A site made of short strands and exposed loops poses a mixed chemical problem. On the UPF0125 protein ACG97_02775 from Pseudomonadota, aromatic rings and prolines lie among charged side chains and open backbone, so a binder has to cover greasy patches while replacing the water it strips from polar ones.

The target sequence: MTDRLQLEVAYARPERQLIVKLSLPAGTTAREAVLQSGIASEFADIDPAQLKLGIFGKAVPAEHVLRDRDRVEIYRPLQADPKEVRRRRAEAGKAE

The starting design, a helical minibinder of 85 residues: SENIIKEIFKNIKNLNVKEFKKAVKIIAKFIKENGLKAFLAVVKSVQKEAADMFKEFAKDYKDYSESQLEQEVEQRMLFFKLRLQ

The predicted pose of the binder on its target:
């Protein structure tokens, strides 16, 4: 009868964490839940165009259809390694 | 050591930000030195749910820089901590 999911969207850093609770229609994707939560506006380091998402520690694509009581976790992109950035520049210029 | 890892996960709710960041470094170093499988065995003995958070650790973790490994560890610890609340 009712097609509403009770969902959460979470983001965390050591100094600040936020969980947003949502009620959204069945068929809602992980991307849609993140967007509807407004959580990206609370943290400047979330890029809504490049979401890395998971549920209970398991990575899911942004198009993953959610189940009732899912908590969508927003992961930070892997930090660029200064050594890797320098290596990539060297390869692009010299290929040795 | 294994005992330090167990204590971190037993006390994770009570760590302040500085202690949390230090714990992240200890865990990252343990994983780098002993491998993910050894780490999971230790954590599973005291916190099965925490071990589950780390099972999805990227297969590429051996190629990570120290700071990248710390970032992955930190994030998994944070989401585990959130589940305790």
């Amino acid at each position: 009868m009712t097609d509403r999911l009770q969902l959460e969207v979470a983001y965390a850093r050591p100094e600040r964490q936020l969980i947003v609770k949502l009620s959204l229609p069945a068929g809602t994707t992980a991307r849609e839940a993140v967007l509807q939560s407004g959580i990206a506006s609370e943290f400047a380091d979330i890029d809504p165009a490049q979401l890395k998402l998971g549920i209970f520690g398991k990575a899911v694509p942004a198009e993953h259809v959610l189940r009732d009581r899912d908590r969508v976790e927003i992961y930070r992109p892997l930090q660029a390694d200064p050594k890797e950035v320098r290596r990539r520049r060297a390869e692009a210029g010299k290929a040795e | 050591s294994e005992n330090i890892i167990k204590e971190i996960f037993k006390n994770i709710k009570n760590l302040n930000v500085k202690e949390f960041k230090k714990a992240v470094k200890i865990i990252a170093k343990f994983i780098k030195e002993n491998g993910l499988k050894a780490f999971l065995a230790v954590v599973k003995s005291v916190q099965k749910e925490a071990a589950d958070m780390f099972k999805e650790f990227a297969k590429d973790y051996k190629d990570y820089s120290e700071s990248q490994l710390e970032q992955e560890v930190e994030q998994r610890m944070l989401f585990f901590k959130l589940r305790l609340q």

All structures and binding outcomes here were computed, and none was measured in an experiment. Edits always name binder residues, and the parent is the best design at that point.

## Design 1: E74R, L78A, F79L, R83L

All four edits fell on helix 5. E74 had formed a salt bridge with target R76, L78 had covered target A12 to P14, F79 had lain across the strands, and R83 had touched target F56. The predicted interaction suffered badly.

No reliable pose emerged. Facing arginine with arginine while shrinking two hydrophobic side chains was probably costly, but the effects could not be separated.

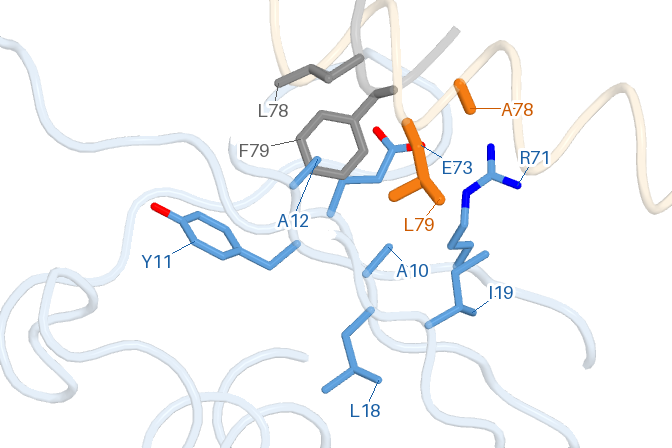
F79L and L78A, with old side chains in gray, new ones in orange, and target residues including A10, A12 and E73 in blue. In every panel, a dashed line is a polar contact in that particular model; the discussion ignores those that don't recur across predictions.

## Design 2: V17A, S65N, E74I, R83D

V17 on helix 2 had touched target P14 and E15, and loop residue S65 had met target D81. E74 and R83 had engaged target R76 and F56, respectively. With these edits, the modelled complex was far weaker.

The binder could not be placed with confidence. Losing the salt bridge was one plausible cause.

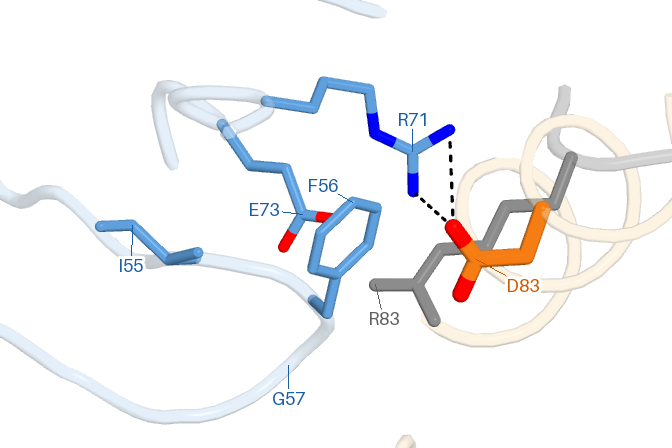
R83D with target F56, R71 and E73.

## Design 3: V17F, D52Y, R76Y, R83V

Binder R76 had hydrogen-bonded to the backbone of target G57. V17 and R83 had rested on target loops, while D52 on helix 4 had no steady partner. In the prediction, the edits appeared to compromise binding severely.

F17, Y76 and V83 only grazed the target, and Y52 stayed free. Binder F57 gained contacts while F20 and M53 lost theirs, suggesting a shifted fit.

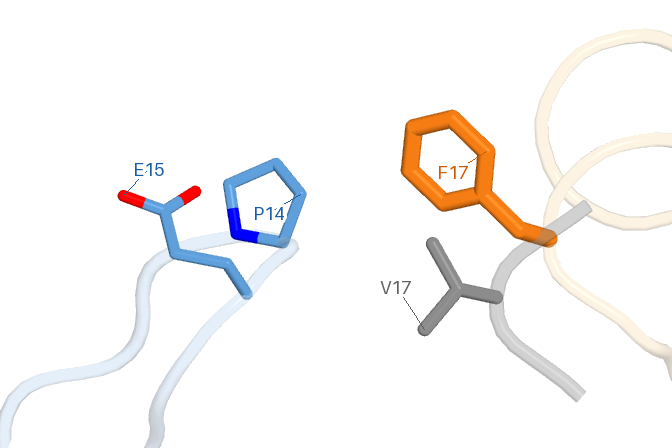
V17F with target P14 and E15.

## Design 4: F79M

The F79 ring had packed against target A10, Y11, E73, I74 and Y75. After F79M, the predicted affinity was higher, and this design became the parent.

Methionine kept all those partners except I74. Binder Q71 gained a hydrogen bond to the backbone of target R76, and binder E72 a salt bridge to target K52. A flexible side chain may have let the helix settle differently.

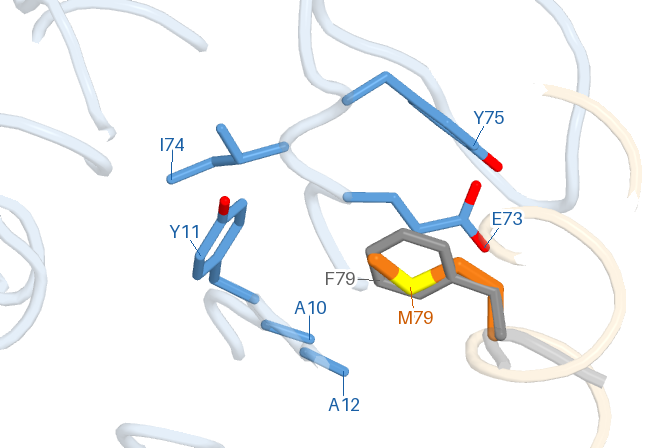
F79M with target A10, Y11, E73, I74 and Y75.

## Design 5: E49S, S67T, E74K, L78R

E49 and S67 had only brushed target F56 and Q79, whereas E74 had paired with target R76 and L78 had covered target A12 to P14. This variant seemed, by prediction, to bind far less strongly than the parent.

It found no dependable pose. New positive charges near target R13 and R76 would plausibly be repelled.

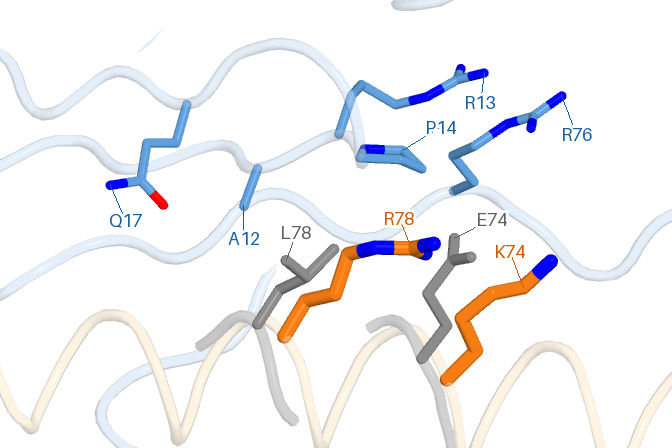
L78R and E74K with target R13, P14 and R76.

## Design 6: E56F, Q68E, R76E, R83K

Binder Q68 and R76 had hydrogen-bonded to the target backbone at Q79 and G57. Loop residue E56 had touched target K58, and R83 target F56. The edited binder was expected to bind far less avidly than the parent.

F56 and K83 on the binder still packed, and E68 gained a salt bridge to target R88, but both backbone bonds vanished. Glutamate cannot donate a hydrogen bond to a carbonyl, which may explain the loss.

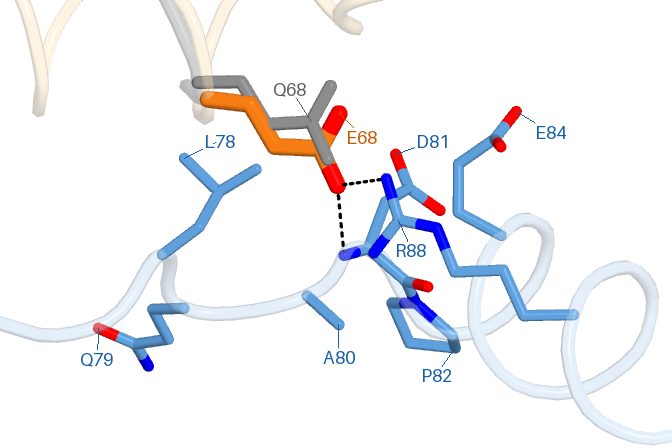
Q68E with target L78, Q79 and R88.

## Design 7: F20G, S65H, Q71F, E74D

Q71 had bonded to the backbone of target R76, P77 and Q79. F20 and E74 had both touched target P14, and S65 now had no steady contact. The computed interaction suffered greatly.

F71 packed on the loop without hydrogen bonds, D74 kept the salt bridge but left target P14, and G20 and H65 held nothing. Packing apparently could not replace the lost bonds, though glycine may also have loosened helix 2.

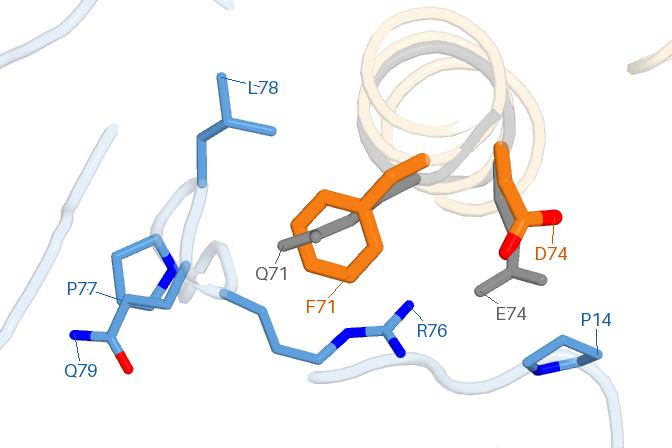
Q71F and E74D with target P14 and R76 to Q79.

## Design 8: E56D

E56 had leaned on target K58. When it was shortened to aspartate, the predicted complex was about as tight, and the parent stayed.

D56 kept that contact and added a hydrogen bond to the backbone of target A59. An exposed bond may gain little over one made with water.

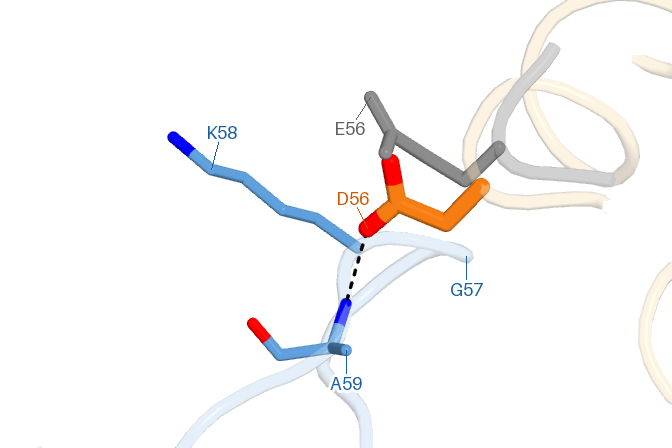
E56D with target G57, K58 and A59.

## Design 9: K21G, E56N, Q71L, L82Y

K21 on helix 2 had paired with target E15, E56 had touched target K58, and Q71 had held the target's loop backbone. L82 had packed on target Q17 and I19. Together the edits appeared to cut predicted binding sharply.

G21 lost contact, N56 nearly did, and L71 packed without hydrogen bonds. Y82 bonded to target Q17 but left I19. As in design 7, removing the Q71 amide was a likely contributor.

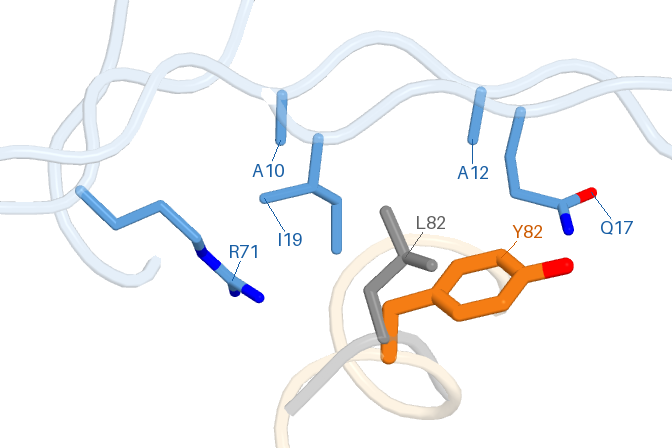
L82Y with target A12, Q17 and I19.

## Design 10: K81R

K81 on helix 5 had no steady target partner. After K81R, the computed affinity was about the same, and the edit was not kept.

Arginine merely skimmed target P14, consistent with a conservative swap at the rim.

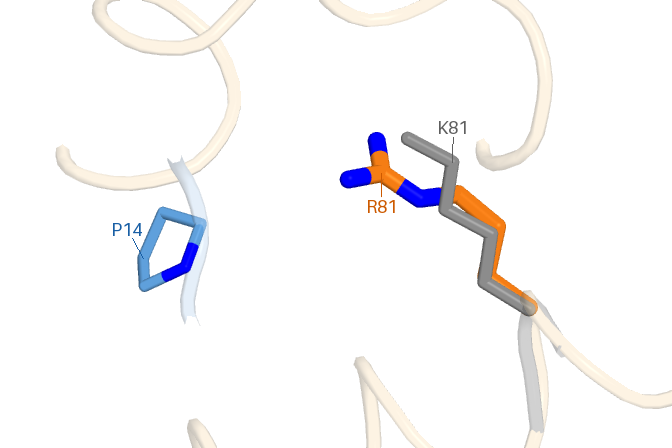
K81R with target P14.

## Design 11: Q75E

Q75, midway along helix 5, had packed on target Y75 and R76 and bonded to the latter's backbone. The modelled variant seemed to bind far less strongly than the parent.

E75 kept a backbone bond and gained a salt bridge to target R76. However, binder K21 lost its bridge to target E15, and binder M79 left target A10. Burying a second acid beside binder E74 may have cost more than the new pairing repaid.

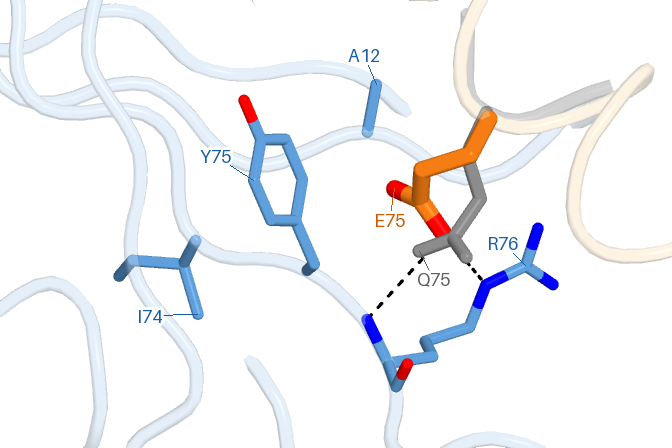
Q75E with target Y75 and R76.

## Design 12: F20L, E56R, Q75S, L82E

F20 had touched target P14, E56 target K58, Q75 target Y75 and R76, and L82 target Q17 and I19. This binder was predicted to bind far less avidly than the parent.

L20 and E82 kept their packing, and R56 added contacts, but S75 and E82 lost the hydrogen bonds to target R76 and R71. Serine was probably too short, and an acid may have suited target I19 poorly.

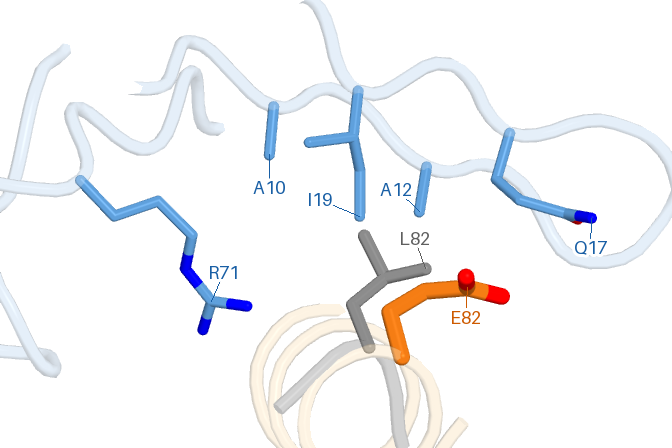
L82E with target Q17, I19 and R71.

## Design 13: E49D, S67K, M79F, R83Y

E49 and S67 had grazed target F56 and Q79, M79 had covered the strands, and R83 had packed on target F56. The predicted interaction benefited, making this the new parent.

The edited positions kept their partners, and binder E72 lost its bridge to target K52, so the contacts did not explain the gain. Y83 may have offered target F56 a better, aromatic surface, but no edit was isolated. Restoring F79 need not have helped, given design 4.

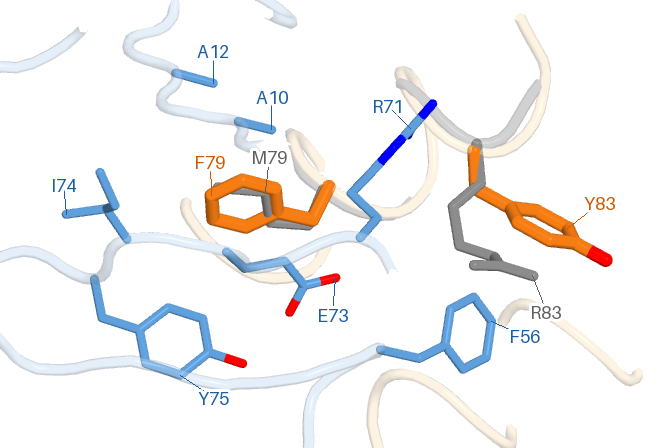
M79F and R83Y with target A10, F56, E73 and Y75.

## Design 14: N3K, K6I, D49E, K67E

N3 and K6 on helix 1 had no steady contacts, while D49 and K67 had brushed target F56 and Q79. With these edits, the modelled complex was weaker.

The contacts were unchanged and offered no explanation. Reversing the charge at binder position 67, near a target loop carrying D81, was one possible cause.

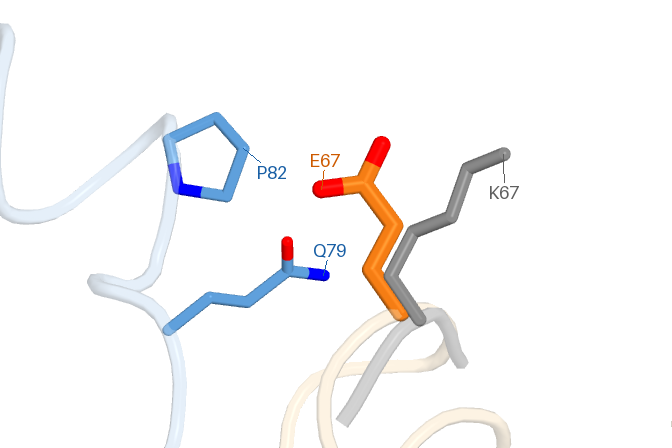
K67E with target Q79 and P82.

## Design 15: A38K

A38 on helix 3 had sat away from the target. The edit appeared to compromise predicted binding.

K38 made no steady contact either, and binder R76 gained packing on target G57. Neither explained the decline, which may have arisen within the binder's fold.

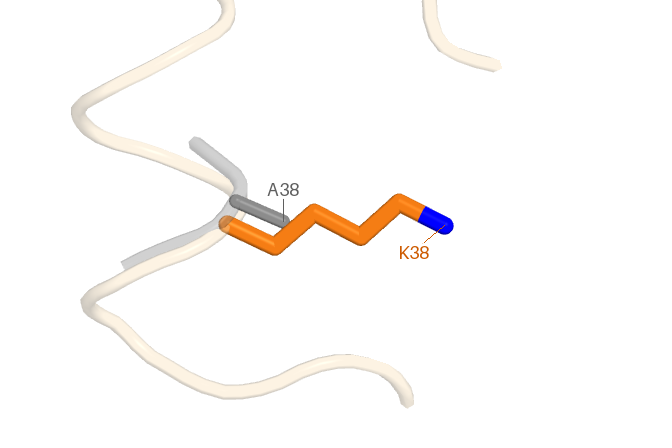
A38K, with no target residue close enough to draw.

## Design 16: K67E, Q68E, Q75N, R76A

K67 had grazed target Q79, while binder Q68, Q75 and R76 had bonded to the target backbone at Q79, R76 and G57. After the edits, the predicted affinity was far lower.

E67, E68 and N75 made only glancing contact, A76 had no steady partner, and even binder Q71 lost its bond to target Q79. The backbone bonds seemed to support one another.

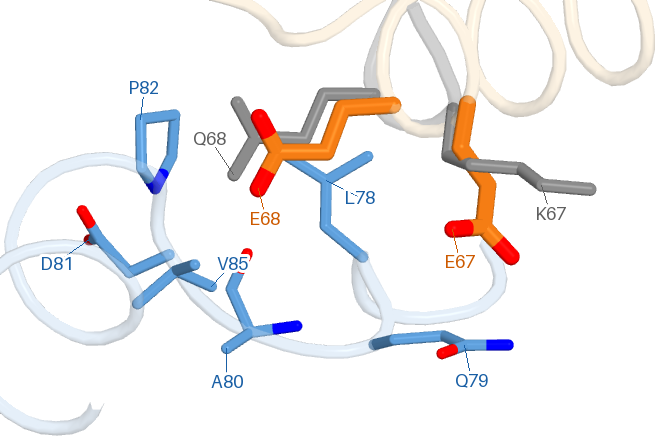
Q68E and K67E with target L78, Q79, D81 and V85.

## What the predictions favor

Design 13 was the best overall, with far better predicted binding than the start, from which it differed by E49D, S67K and R83Y.

Its sequence: SENIIKEIFKNIKNLNVKEFKKAVKIIAKFIKENGLKAFLAVVKSVQKDAADMFKEFAKDYKDYSEKQLEQEVEQRMLFFKLYLQ

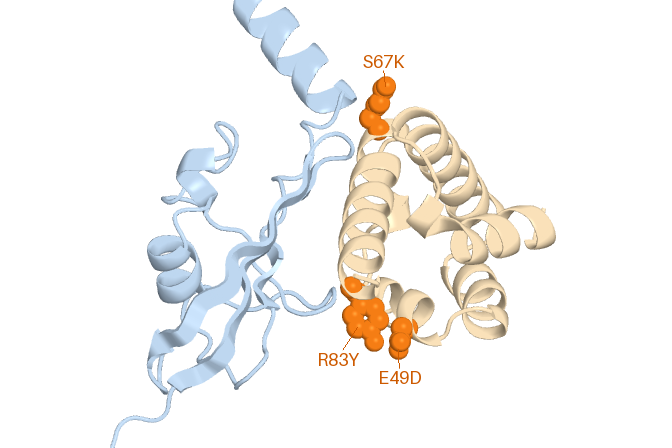
The final complex, with the target in pale blue, the binder in pale orange, and side chains that differ from the start as orange spheres.

The predictions favor a binder whose helix 5 hydrogen-bonds to the target backbone through Q68, Q71, Q75 and R76. The clearest evidence was at position 75, where exchanging the amide for an acid was enough to cause a large loss. Most other positions were changed only in groups.

They also favor binder E74 opposite target R76, leucines at binder positions 78 and 82, and methionine or phenylalanine at 79 over the strands. In the best design, binder Y83 lay against target F56, while binder V17 and K21 covered target P14 and E15.

Conservative swaps were tolerated at binder positions 56 and 81. The predictions argue against positive charge at 74 or 78, against acids or shorter side chains in place of the backbone-binding residues, and against assuming that a distant position is free to change.